User: The target is the SUKH-4 immunity protein of a toxin-antitoxin system from Actinomycetes.

Target sequence: MDHPLGFALTDESGTRAAAGRTLRLIGHVHSPAEFLIGEDTADATVWVLDVARGELHPLNRDRERTERFLAAFGAYLHDGPPAPAPMVLDARQAAERLALLRAGKVAPRAPARPAVPHRKRLRRLLEALERADPDALAASWWCGSIEQAKDDLL

Starting nanobody, numbered sequentially along the chain: QVQLQESGGGVVGPGGSLRLACAFSGREFFGYSMAWFRQTPGEERDFVAAIGSAGIRISYGDFVEGRFTITRDNAKNTVNLQMNFLKPEDTADYYCAARRGSRRRGEYDYWGQGTQVTVSS

Predicted complex (target, then binder):
Amino acid sequence: MDHPLGFALTDESGTRAAAGRTLRLIGHVHSPAEFLIGEDTADATVWVLDVARGELHPLNRDRERTERFLAAFGAYLHDGPPAPAPMVLDARQAAERLALLRAGKVAPRAPARPAVPHRKRLRRLLEALERADPDALAASWWCGSIEQAKDDLL
Amino acid sequence: QVQLQESGGGVVGPGGSLRLACAFSGREFFGYSMAWFRQTPGEERDFVAAIGSAGIRISYGDFVEGRFTITRDNAKNTVNLQMNFLKPEDTADYYCAARRGSRRRGEYDYWGQGTQVTVSS
């Protein structure tokens, strides 16, 4: 199952030379044709390779810390409000449902579980990321996702 | 440079459906939050829908009433707005917009040229 940030990690390997490093491939972000995830065979650091440009973007000190980041973002998103469900009722179906509600034949929908407030979710996220790999907060692929989380835009 | 191009507008009868698309040209589409706005003649621009950069944070304007669905495809660099059960009041120019998380509340950095939706009997 793919992570909400588009990460897909695998156990399969192959190697790829890029920007003076040899990377053992361990996954991709969004599309395997565009962004590969690799572990440097010399020092275990983890990178995103932009395939078209041959550019490396740092991720984390090692794969374990990348997995911790994915878990922290997963928790952040899980504790947020659920996406609004689209209404699939036509006018006749909506009228019928309303009549059933008024007659007490169906219950009103339960309200969604209250979400943890964004400020609290963000604090927990940033603390988990800092604890796992503080260098990644300053200059890494994660910076875009962190900026989006700060504005509640993931 | 980021450029946005809307398509899919047209003329449809009440109760009909249209699917708008927004093509994003530029680097790092996956780092942008995307939105749809609409504008009717003589009125201010109305918020229609927004979708976060990861496709998780989704919101709609109150007038949508569950009739529209925003989606994105980060592999194809597109945002779509499926519009169902269209009413004459939905007649407007529809604009795609993009923002990066820069802590500017409600501001969008890039806008498309718009696509016209007309709902008439």

Model: Every structure and effect here comes from computational prediction, and none is confirmed by experiment.

User: What do the binder mutations I56T and R100H do in the first round?

Model: Predicted binding is greatly reduced. Binder I56 in CDR2 rests against target P4 and L77, while R100 in CDR3 only grazes target E147 and Q148. The variant has no reliable pose. Polar threonine may suit that hydrophobic patch poorly, but the mutations cannot be judged separately.

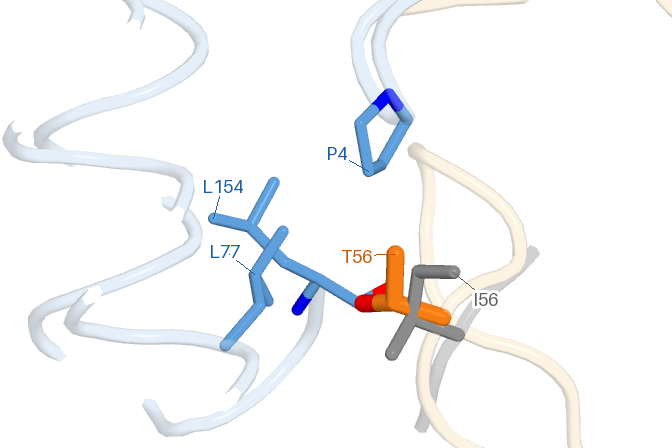
I56T is overlaid on the earlier pose near target P4, L77 and L154, with the old side chain gray, the new one orange and target residues blue. Here and below, any dashes link polar atoms that lie close in one sampled model; the text counts only contacts that most of the models share.

User: Back on the starting design, what about G101L?

Model: It is predicted to be highly deleterious. This CDR3 glycine brushes target E147, Q148 and D151, and with leucine the binder cannot be placed confidently. A hydrocarbon side chain offers those polar residues little, though that hardly explains so large a drop.

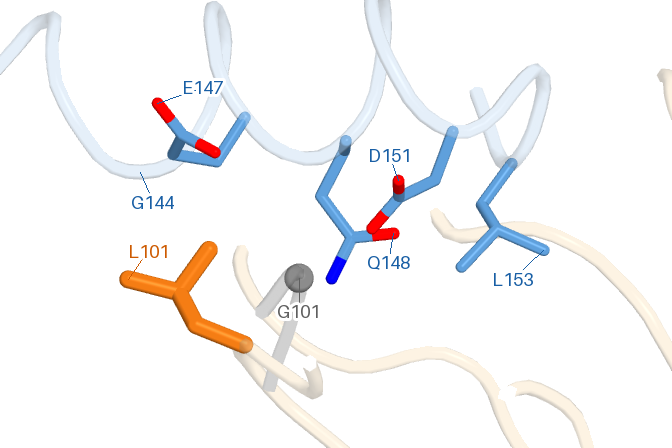
G101L is shown with target E147, Q148, D151 and L153.

User: And F30Y with S53N?

Model: The pair underperforms badly in silico. Binder F30 in CDR1 nestles against target H30, F35 and W141. S53 in CDR2 hydrogen-bonds to target Q148 and pairs with the backbone of target L153. No dependable pose emerges, and this round alone cannot say which mutation is responsible.

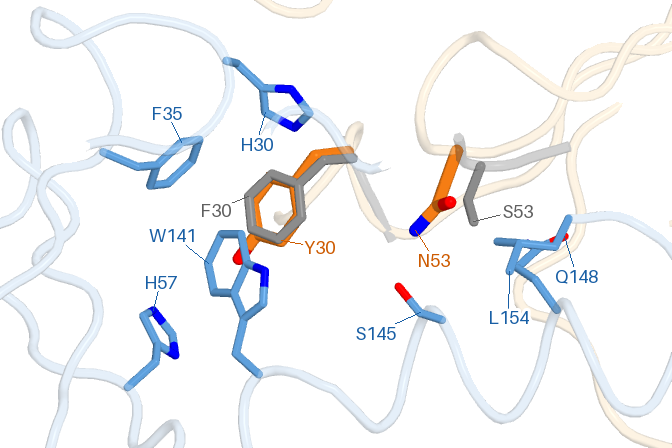
F30Y and S53N are shown with target H30, F35, W141 and Q148.

User: How does R99V fare?

Model: Predicted affinity is far lower. Binder R99 in CDR3 lies against target L153, and the valine variant's placement is uncertain. A short, branched side chain may fail to reach that leucine or may alter the loop's shape.

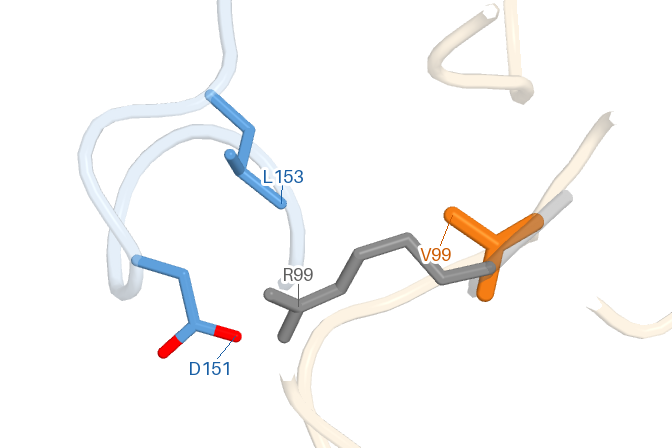
R99V is shown with target D151 and L153.

User: What happens with G31R?

Model: It is predicted to be beneficial and becomes the running best. The CDR1 glycine makes only faint contact with target Q148. Arginine hydrogen-bonds to the backbone of target W141, and its own backbone bonds to Q148. Its reach and hydrogen-bond donors probably help anchor the loop to this helical region.

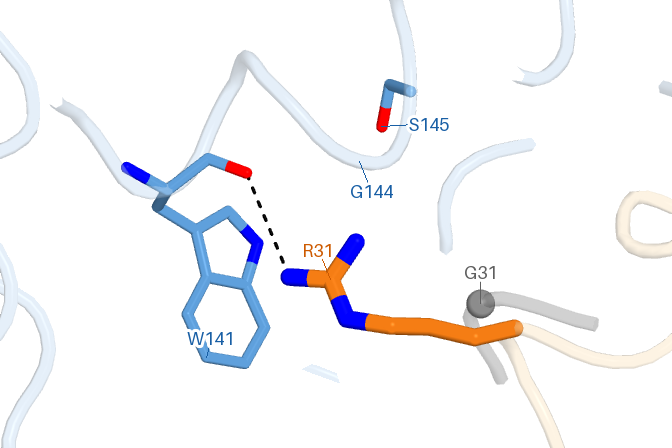
G31R is shown with target W141, G144 and S145.

User: What does R57K do on top of that?

Model: Predicted binding is essentially unchanged, so the running best keeps arginine. Either side chain at this CDR2 position forms a salt bridge with target D152, suggesting that the shared positive charge matters. The pose shifts: binder R31 gains contacts with target G144 and S145, while framework F85 leaves target L89 and D90.

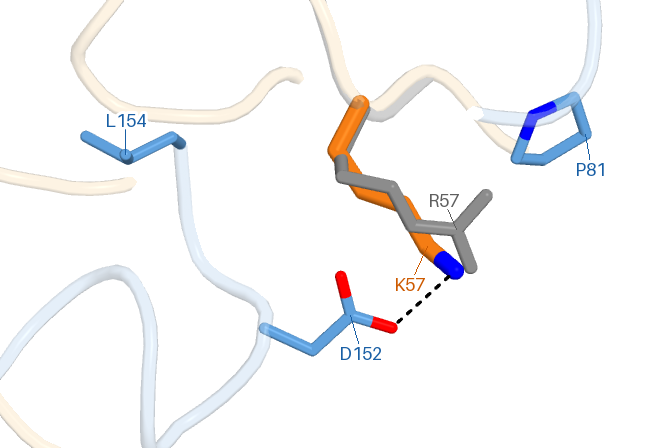
R57K is shown with target P81, D152 and L154.

User: How about F30I with S53T?

Model: Together they are predicted to be severely damaging, and no trustworthy pose results. Binder F30 has aromatic partners in target H30, F35 and W141, which isoleucine may fit less well than a flat ring does. Threonine keeps the hydroxyl that binder S53 offers target Q148, but neither mutation is isolated here.

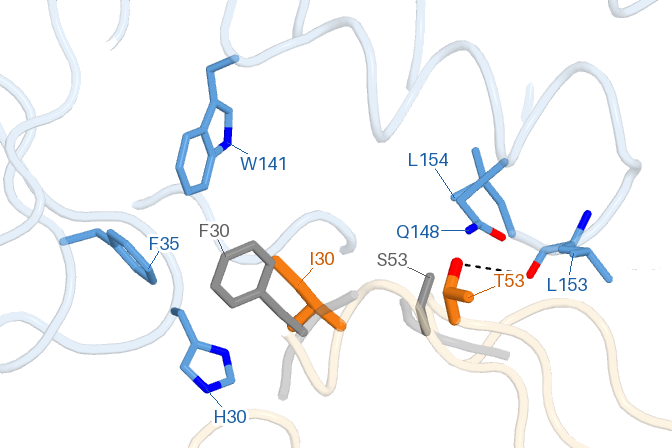
F30I and S53T are shown with target H30, F35, W141 and Q148.

User: And S33A combined with R57K?

Model: This pair outperforms the running best in silico and replaces it. Alanine at CDR1 position 33 touches target L153, as serine does. Binder K57 keeps the salt bridge to target D152 and adds a backbone hydrogen bond with target L154, while binder F85 gains target A94. Since R57K alone is neutral, the gain probably involves S33A, perhaps because a methyl group suits the neighboring leucine.

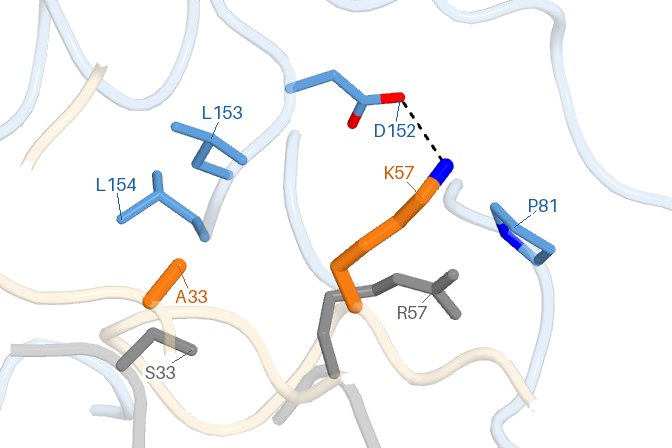
S33A and R57K are shown with target D152, L153 and L154.

User: What comes of R31Y with S53M?

Model: Predicted binding is sharply reduced, and the binder's position becomes unreliable. Tyrosine replaces the arginine that bonds to the target W141 backbone and lies against G144. Methionine removes the hydroxyl facing target Q148. Either change could disrupt these polar contacts.

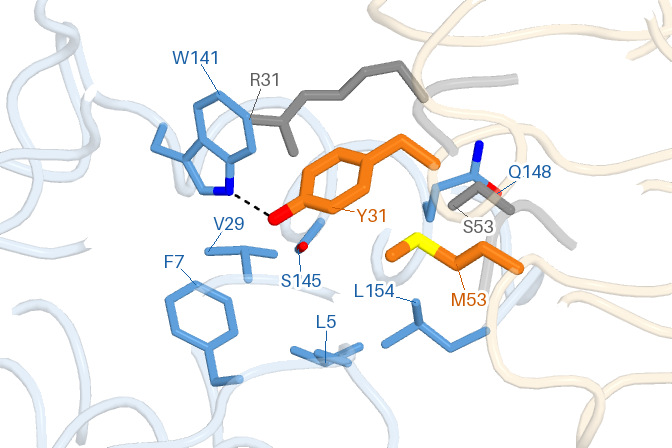
R31Y and S53M are shown with target W141, S145, Q148 and L154.

User: What is the effect of I58M?

Model: It is predicted to be deleterious. Binder I58 in CDR2 contacts target A83 and P84, whereas methionine keeps only A83. Framework Y60 also loses target P84, and binder F85 loses target A94. Branched isoleucine may hold this proline-rich loop more steadily than flexible methionine.

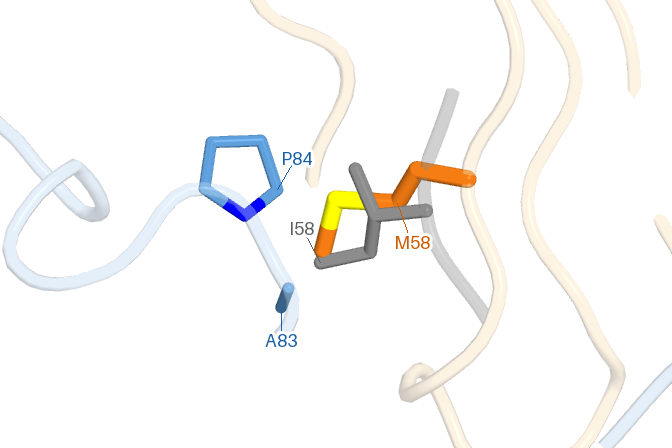
I58M is shown with target A83 and P84.

User: And R31K with I56F?

Model: Predicted affinity is lower. Binder K31 retains the backbone bond to target Q148 but loses target W141 and G144. F56 keeps isoleucine's contacts with target P4, L77 and L154, although binder Y60 slips off target P84. Charge alone appears not to reproduce arginine's contacts, but phenylalanine may share the blame.

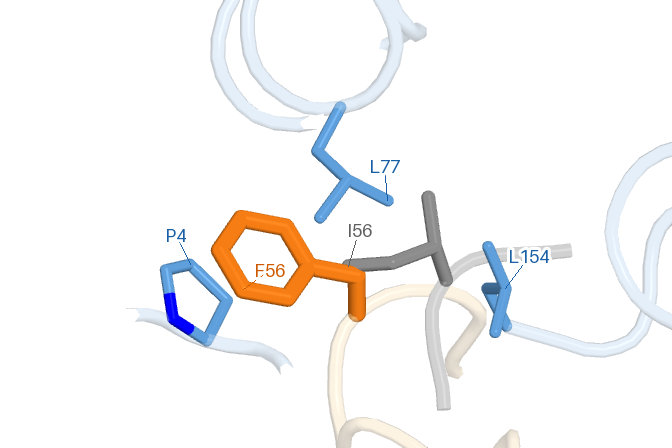
I56F is shown with target P4, L77 and L154.

User: What about S53T with R103K?

Model: They are predicted to be tolerated, with no clear gain, and are not kept. Binder T53 preserves serine's hydrogen bonds to target Q148 and L153. In CDR3, R103 only skims target D151, and lysine has no lasting contact. Elsewhere, binder R31, A33 and I58 lose their links to target Q148, L153 and A83, respectively. Threonine's acceptability here points to F30I as the likelier problem in the earlier pair.

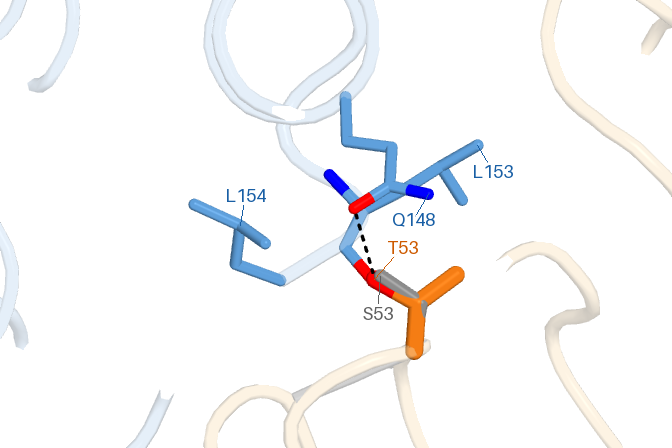
S53T is shown with target Q148, L153 and L154.

User: How do R27D and Y32S do?

Model: They underperform in silico. Binder R27 in CDR1 forms a salt bridge with target D50 but sits near the like-charged target R53. Aspartate bridges to R53 and gives up D50. Binder S32 loses tyrosine's light contact with target Q148. The charge swap looks reasonable, so the contacts leave this result unclear; the tyrosine may support the loop.

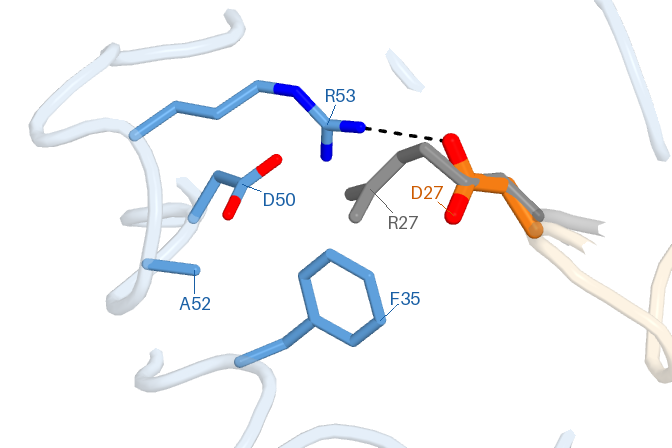
R27D is shown with target D50, A52 and R53.

User: And K57L with I58T?

Model: The combination is predicted to be damaging. Binder L57 abandons target D152 for L77, G80 and P81, while T58 loses target A83 and P84 and only grazes P81. The pose shifts, and binder residues 55 to 57 lose their backbone bonds to target L154. The new hydrophobic contacts apparently cannot make up for these losses.

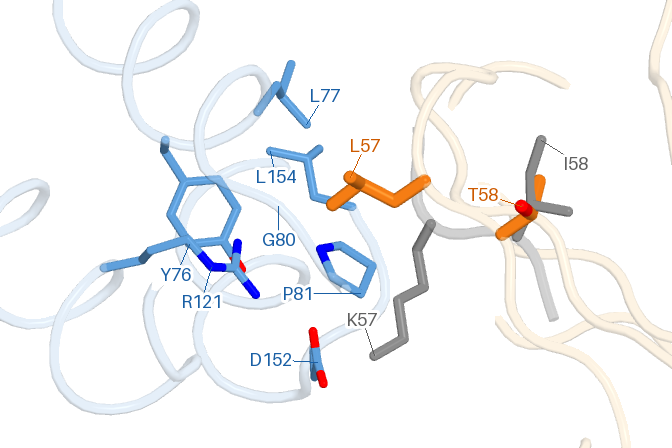
K57L and I58T are shown with target L77, G80, P81, D152 and L154.

User: What do A54V and G101R do?

Model: Predicted binding is improved, making this the running best. In CDR2, V54 keeps alanine's contacts with target L154 and also reaches P4 and L5. In CDR3, R101 turns a marginal contact into salt bridges with target E147 and D151. Binder S102 settles against target D151 and L153, while binder I56 loses target P4 and R99 loses target L153. Both mutations suit their surroundings, so either or both may contribute.

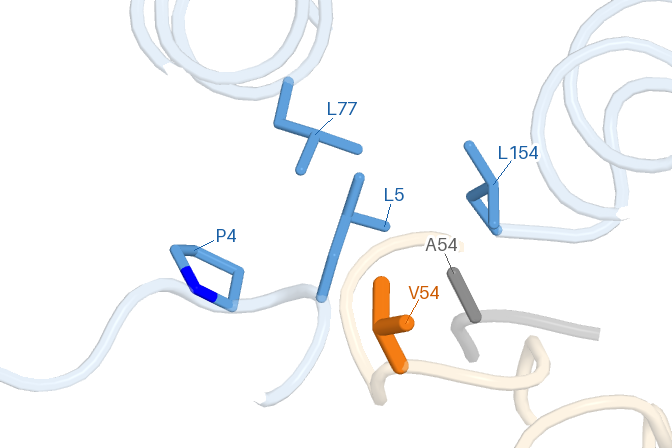
A54V is shown with target P4, L5, L77 and L154.

User: What about G52M?

Model: It is predicted to be strongly deleterious, with no credible pose. Binder G52 in CDR2 lightly touches target L153 and L154. A long side chain may crowd these terminal residues and disturb their backbone pairing with the loop.

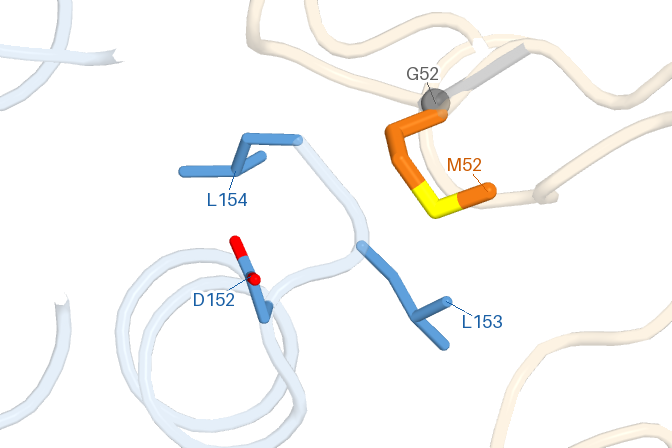
G52M is overlaid on the earlier pose near target D152, L153 and L154.

User: And F30Y with V54T?

Model: The pair is predicted to be neutral and is not carried forward. Binder Y30 keeps the contacts with target H30, F35 and W141. T54 still touches target P4 and bonds to the L154 backbone, but loses L5. Binder S53 and I56 each give up a hydrogen bond to the target's terminal backbone. Tyrosine's fit makes S53N the likelier cause of the earlier F30Y and S53N result, although the background differs.

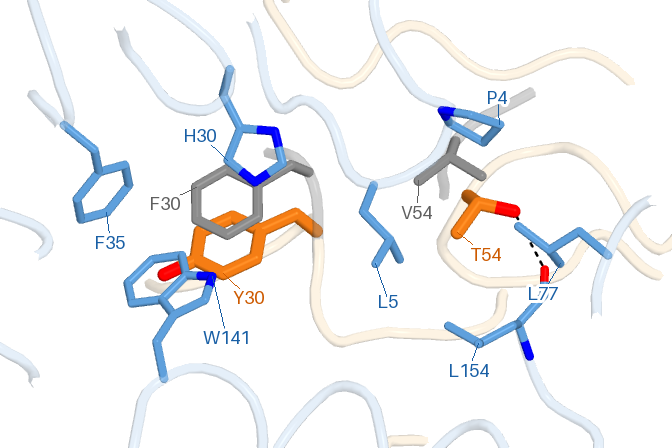
F30Y and V54T are shown with target P4, L5, H30, F35, W141 and L154.

User: What does R101L do?

Model: Predicted affinity is lower, so arginine stays. Leucine loses the salt bridges to target E147 and D151 and only brushes D151 and L153. Binder S102 also loses target L153. This single mutation supports the inference that the acidic patch favors positive charge.

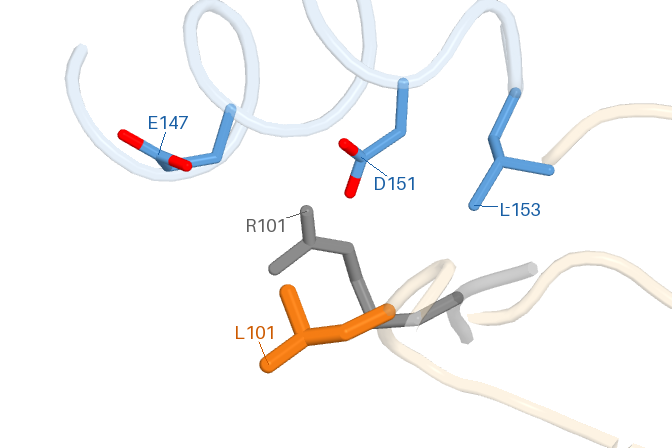
R101L is shown with target E147, D151 and L153.

User: Which design is best overall?

Model: The one carrying G31R, S33A, A54V, R57K and G101R. It far outperforms the start in silico, though confidence in its predicted interface is only moderate.

Final sequence: QVQLQESGGGVVGPGGSLRLACAFSGREFFRYAMAWFRQTPGEERDFVAAIGSVGIKISYGDFVEGRFTITRDNAKNTVNLQMNFLKPEDTADYYCAARRRSRRRGEYDYWGQGTQVTVSS

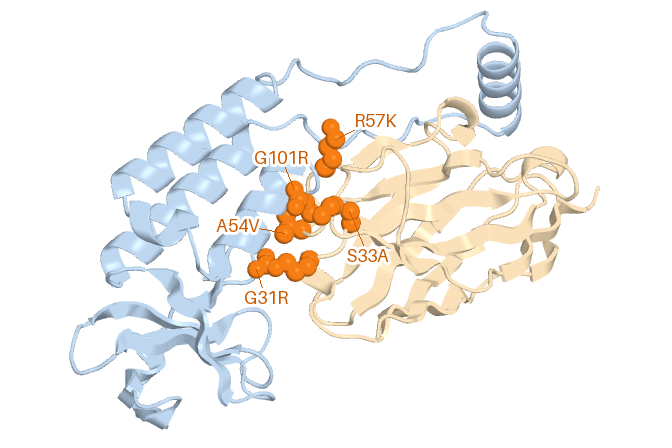
The final complex shows the target in pale blue, the binder in pale orange and the side chains that differ from the start as orange spheres.

User: What does this target want from a binder?

Model: The predictions favor a CDR2 whose backbone, from positions 53 to 56, pairs with the target's terminal L153 and L154. Around that pairing, they favor glycine at binder position 52, serine or threonine at 53 for target Q148, valine or threonine at 54, and isoleucine at 56 and 58 for target L77 and P84.

In CDR1, they favor phenylalanine or tyrosine at 30 for the target's aromatic cluster, arginine at 31 for the target W141 backbone, and probably alanine at 33. Positive charge suits binder position 57, facing target D152, and position 101, facing target E147 and D151.

The predictions disfavor methionine at binder positions 52 or 58, valine in place of R99, and leucine at 101. Larger side chains at 53, a nonaromatic residue at 30 and loss of charge at 57 also look risky, though that evidence comes only from paired mutations.